The target was a PRC-barrel domain-containing protein from Novosphingobium sp.

Target sequence: MPDTLDSCGTRDLIASDRVEGTVVFNAAGERLGSIQRFMVDRNSGKAHYAVMQFGGIMGLGNDYYPIPWELLVYQPNQGGYVVDITKEQLGCAPHYHVSTAPEYDRGYNERICSHYGLTYY

Starting minibinder sequence: SSERLKEEARKNPEARAVADELDRLFDENPALAGRYGGEFMASMRRELGSVERGIEFMRTKLPEYRAIAAQ

In silico complex, binder last:
Amino acid sequence: MPDTLDSCGTRDLIASDRVEGTVVFNAAGERLGSIQRFMVDRNSGKAHYAVMQFGGIMGLGNDYYPIPWELLVYQPNQGGYVVDITKEQLGCAPHYHVSTAPEYDRGYNERICSHYGLTYY
Amino acid sequence: SSERLKEEARKNPEARAVADELDRLFDENPALAGRYGGEFMASMRRELGSVERGIEFMRTKLPEYRAIAAQ
């Protein structure tokens, strides 16, 4: 019985401490930024957001953009996530500077989801 | 933590300059960024004891990535 992820119908897993730096692309293949962290529900273990650093992979001087998990699709052939959002949508999106992170309370979560046309549970 | 070192690096002109060069290279070469970006960040976290070591690591990797991109 194979226990390896790649040998018999694989599950595509990543260790949580290895997600930072994973590239985020738009549907046109342009790099939007890179993953800083996932926001994970404490009870279910499901990722709720990917927090993207806009721009460079190093993230120096960039803002953080929480992107609802539903909008991300991992594409192994590109080596990163693809989102179907435009740079214009990001220009109006909820975001914060690394030094002034907001509390992810109900109001903020609803604001993020509303921007992307989703419902916050 | 990594965020404290990133904040210190943001105030360091040399760190910003070399990071901007790396970011530009990855921007110009999406396949390079996809294949190596995550590994680079994992290695960077292991190498960071200071902003100066981070600068040195980036300067070591930059020509390697440029060579890969030129292929």

All structures and outcomes described here were computed, and none was measured experimentally.

The first variant carried E3D+A15V+A42Q+M44V. Binder E3 had hydrogen-bonded to target Q36 and Y64, A42 had rested on target R18, and A15 and M44 had grazed target L60 and M58, respectively. Predicted stability was essentially unchanged, and the starting sequence remained the working design. Q42 bonded to the target E20 backbone, possibly offsetting the contacts that D3 lost.

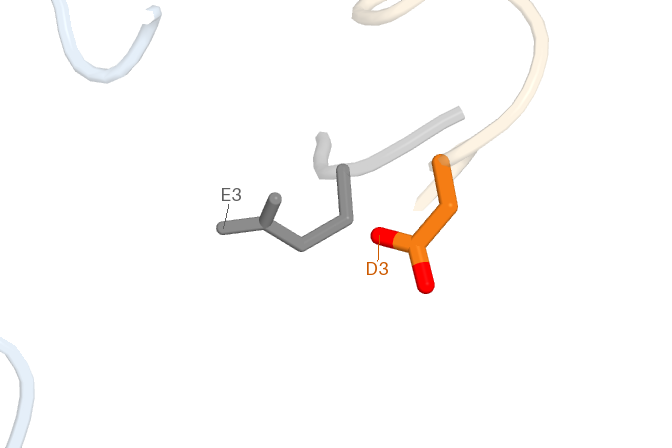
E3D with the old binder overlaid on the new pose and no target residue near enough to draw; close-ups show old side chains gray, new ones orange and target residues blue. In every panel, a dashed line is a polar contact in that particular model; the discussion ignores those that don't recur across predictions.

G38R replaced a helix 3 glycine that had lightly touched target E20, G21 and T22. The substitution was predicted to stabilize the complex and was carried forward. R38 lay against target R18, G21 and T22, while binder D23 gained a salt bridge to target R31. The added surface probably outweighed any repulsion from target R18.

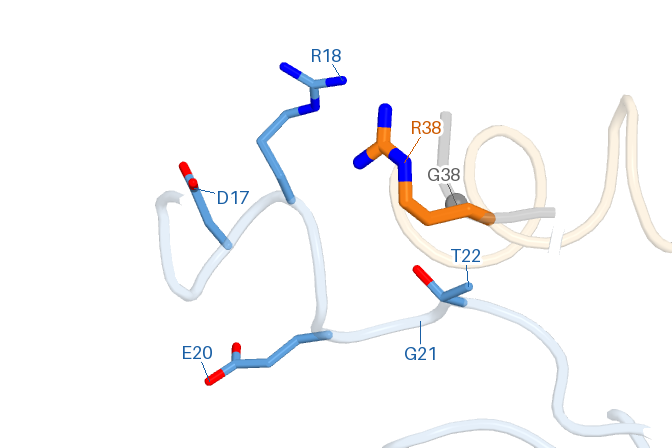
G38R beside target D17, R18, E20, G21 and T22.

L22T+G37V+R38I altered that arginine, along with L22, which had brushed target I57, and G37, at the margin of target G21 and V23. The variant was predicted to destabilize the complex severely and was dropped. No reliable binding mode emerged. The β-branched residues may have weakened the helices or crowded the target.

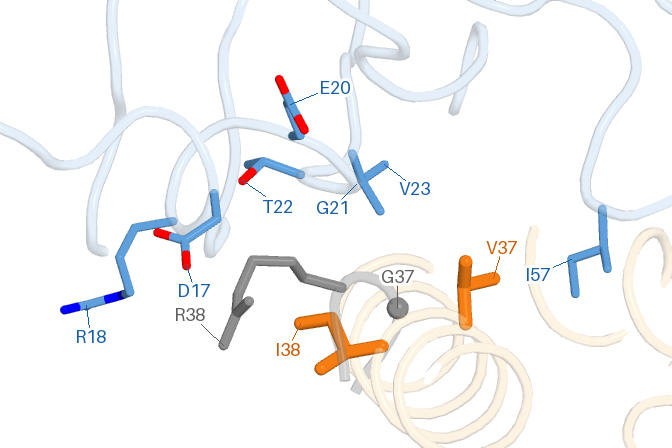
R38I and G37V overlaid on the earlier pose, near target R18, G21, T22 and V23.

In E3S+K6R+D23E+G34A, the original E3 and K6 had hydrogen-bonded to target Y64 and Q53, respectively. D23 had engaged target R31 and the I57 backbone, and G34 had skirted target F25. The model predicted destabilization, so the working design stood. R6 and A34 found packing partners, but S3 lost contact and E23 shifted to target G55 and G56, giving up the salt bridge. These losses may have contributed, although neither was isolated.

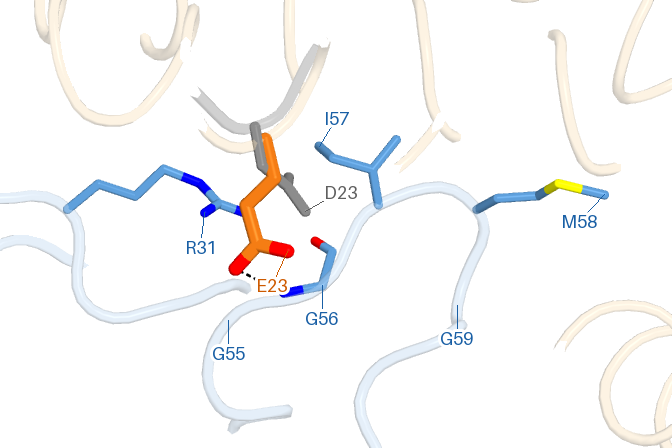
D23E near target R31, G55, G56 and I57.

A9N+F26N+M41I changed residues facing a hydrophobic target loop: A9 had contacted M58, F26 had contacted I57 and nearby R31, and M41 had also touched I57. A large destabilization was predicted, with no dependable pose, and the variant was discarded. The polar asparagines plausibly suited this greasy surface poorly.

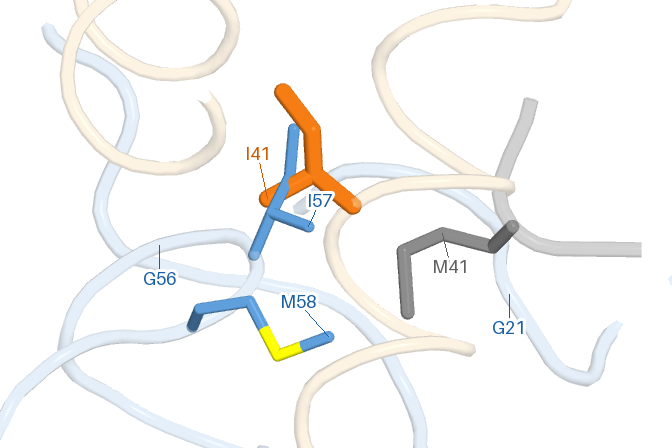
M41I overlaid on the earlier pose, near target G21, I57 and M58.

M41T changed only the methionine lying against target I57. It was predicted to leave stability about the same and was not adopted. T41 touched target G21 instead, and binder R45 gained a salt bridge to target E20. Methionine itself thus appeared dispensable.

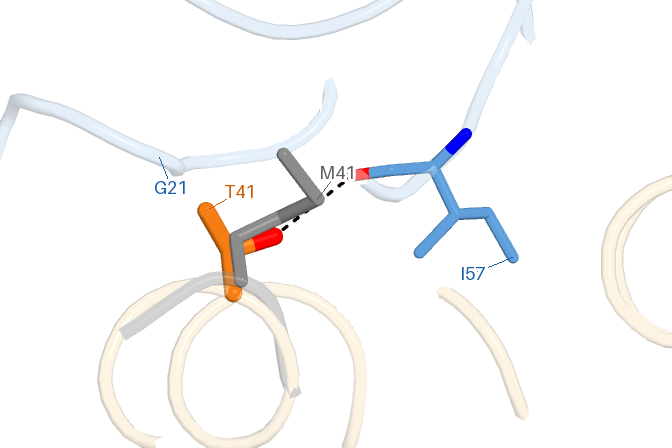
M41T with target G21 and I57.

R38E reversed the charge of the residue lying along target R18, G21 and T22. The prediction showed no appreciable change, and R38 stayed. E38 packed against target T22 and hydrogen-bonded to it. Together with G38R, this suggested that a side chain reaching the target mattered more here than its charge.

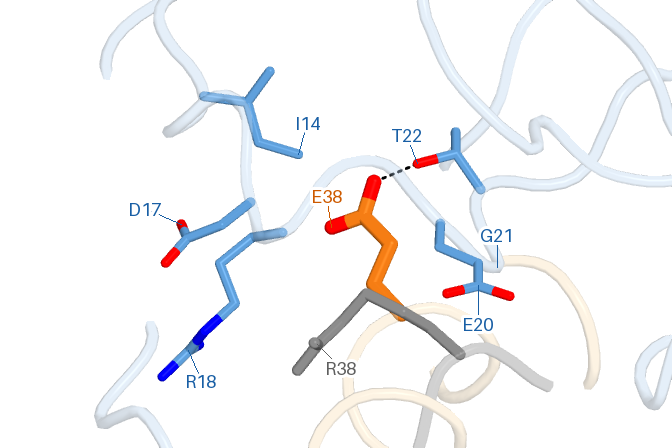
R38E near target R18, G21 and T22.

F26Y+P30N+R38K combined a different cation at position 38 with changes to F26, which had rested on target R31 and I57, and P30, at the fringe of target F25. This set was predicted to be strongly destabilizing and was rejected. Its placement was too uncertain for contacts to explain the result, though losing the proline could have disturbed the start of helix 3.

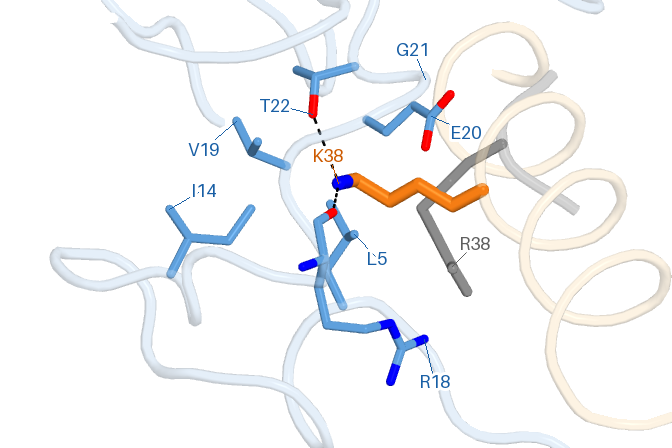
R38K near target R18, E20, G21 and T22.

R10Y+M41Y introduced tyrosines where R10 had touched target L60 and N62, and M41 target I57. The pair was predicted to stabilize the complex and entered the working design. Y10 made only glancing contact, whereas Y41 spanned target E20, G21 and M58, and binder R45 paired with target E20. The broad ring at position 41 may have filled space that methionine and threonine could not, but neither tyrosine was tested alone.

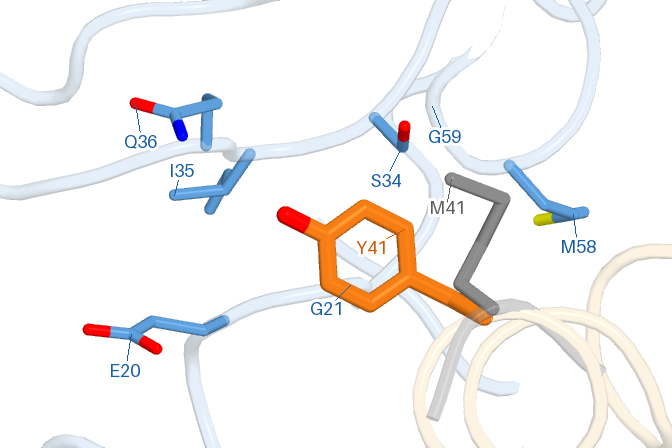
M41Y among target E20, G21, S34 and M58.

S2Y+D23E+G37S followed. S2 had lacked a persistent contact, D23 had engaged target R31, G56 and I57, and G37 had grazed target G21, V23 and M58. Stabilization was predicted, and all three substitutions were kept. Y2 packed against target M58, while S37 and E23 bonded to the target backbone at G21 and G56, respectively. Binder Y41 added hydrogen bonds to target S34 and the M58 backbone. Since D23E had also appeared in a destabilizing variant, the gain probably depended on its partners or their context.

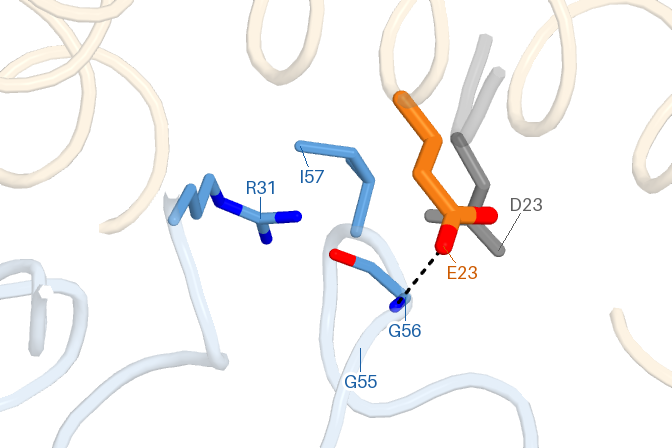
D23E beside target R31, G55, G56 and I57.

In L5R+A9L+D27N+A42Q, the original L5 had made no lasting contact and A9 had rested on target L60. D27 had formed a salt bridge with target R31, and A42 had just reached target R18. The variant was predicted to stabilize the complex and became the working design. R5 stayed off the target, L9 offered target L60 a larger nonpolar partner, and N27 hydrogen-bonded to target R31. Q42 bonded to target R18 and the backbone at R18 and E20, as suits an amide that both donates and accepts hydrogen bonds. A42Q had earlier been part of a neutral variant, so it could not be credited alone.

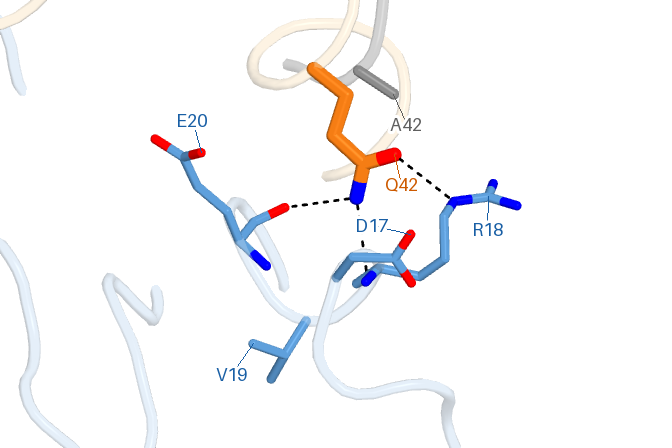
A42Q beside target D17, R18, V19 and E20.

E7S+A19I+N27D+Q42V changed N27 and Q42, with the bonds just described, plus E7, which had hydrogen-bonded to target N62 and H97, and A19, at the edge of target I57, M58 and L60. Predicted stability fell sharply, and nothing was retained. I19 gained packing and D27 restored the salt bridge, but S7 and V42 lost contact. The missing hydrogen bonds probably outweighed those gains.

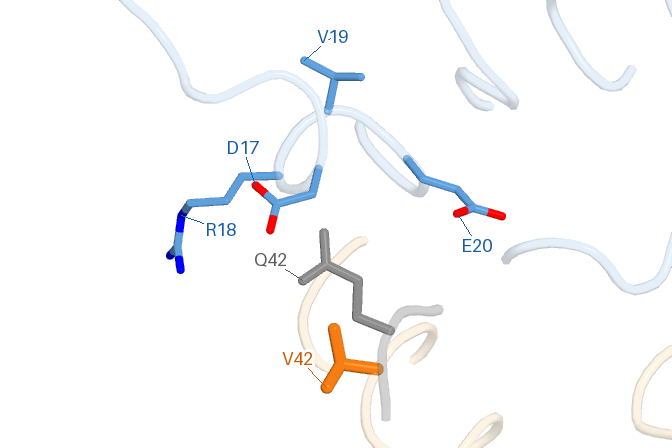
Q42V beside target D17, R18, V19 and E20.

Y10W+L22I+Y41D replaced Y10, by then against target I57, L60 and G61, and L22, against target M58. The third residue, Y41, had packed on target G21, S34 and M58 and bonded to target R31 and the M58 backbone. The variant was predicted to destabilize the complex greatly and was set aside. On the target, W10 retained only L60, I22 moved to I57, and D41 kept only G21. A short, charged aspartate was probably unable to bridge the surfaces that tyrosine had covered.

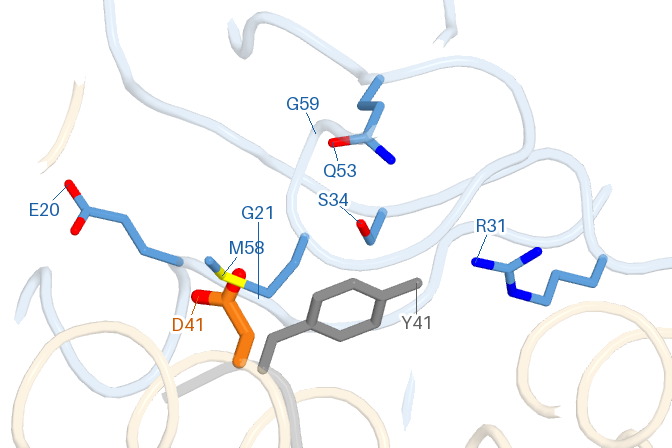
Y41D among target G21, R31, S34 and M58.

P30Y exchanged the proline resting on target F25 at the start of helix 3. This substitution alone was predicted to be highly destabilizing, and proline was kept. Y30 still touched target F25, but the distant binder residues E3 and K6 lost their bonds to target N62. Proline's rigidity may therefore have helped position the helices.

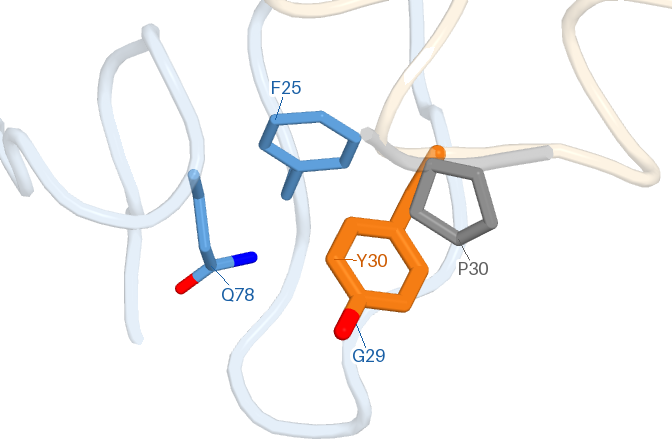
P30Y near target F25, G29 and Q78.

Y2K+E23F+A33V+F40D altered E23, which had paired with target R31 and contacted target I57 and M58, and F40, which had packed against target M58. Y2 had by then only skimmed target E20, and A33 target V23 and R31. The computed result was a major destabilization, leaving the working design unchanged. No trustworthy pose was obtained. Removing the acid beside target R31 and placing one beside nonpolar target M58 were both plausible causes.

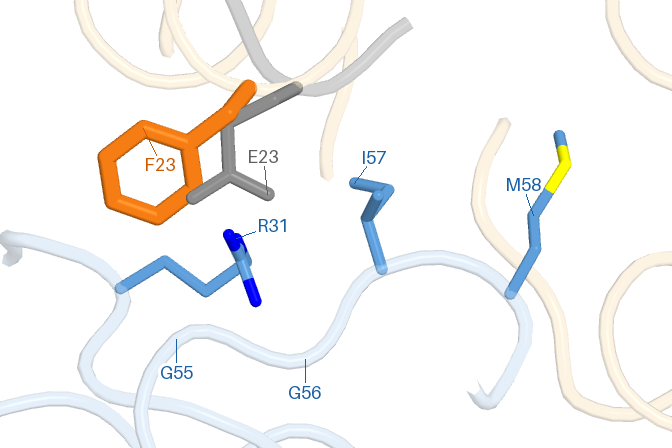
E23F near target R31, I57 and M58.

G34E+Y41D again replaced the tyrosine spanning target G21, S34 and M58, together with a glycine close to target V23, F25, Q78 and G79. It was predicted to destabilize the complex heavily and was not kept. The pose was unresolved, but the result matched the earlier Y41D variant, and glutamate may also have fitted poorly at position 34.

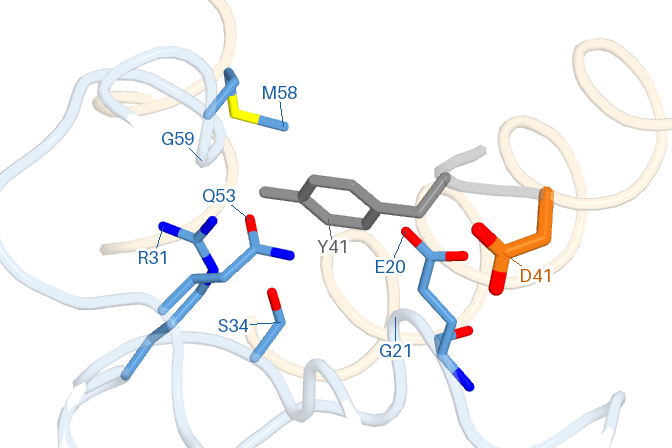
Y41D overlaid on the earlier pose, near target G21, R31, S34 and M58.

The best design carried S2Y+L5R+A9L+R10Y+D23E+D27N+G37S+G38R+M41Y+A42Q. Its complex was predicted to be far more stable than the starting one, with a confidently modelled interface.

Final sequence: SYERRKEELYKNPEARAVADELERLFNENPALAGRYSREFYQSMRRELGSVERGIEFMRTKLPEYRAIAAQ

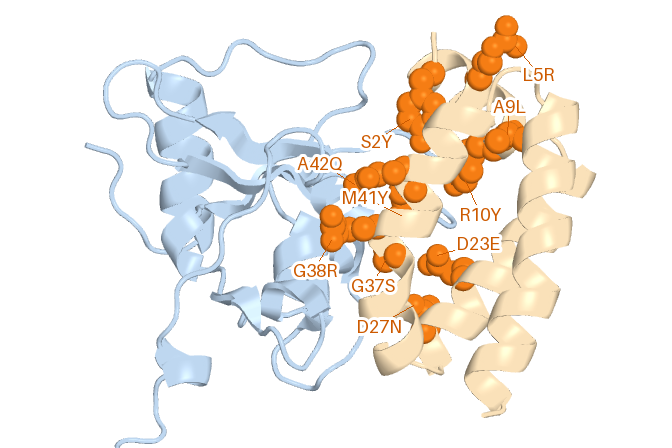
The final complex, with the target pale blue, the binder pale orange and side chains differing from the start as orange spheres.

Overall, the predictions favored covering the target's I57, M58 and L60 loop with nonpolar and aromatic side chains, supplied by binder L9, Y10, L22, F26, F40 and Y41. Around this patch they favored polar partners: binder E3, K6 and E7 for target N62, E23 and N27 for target R31, and R45 for target E20. The target stretch from R18 to T22 suited binder S37, Q42 and a long side chain at position 38, where arginine and glutamate performed alike.

The clearest substitution to avoid was tyrosine in place of binder P30. Evidence from combined substitutions also disfavored aspartate at binder position 41, polar replacements for F26 or F40, larger residues at G34, and loss of the hydrogen-bonding side chains at positions 7, 23 and 42.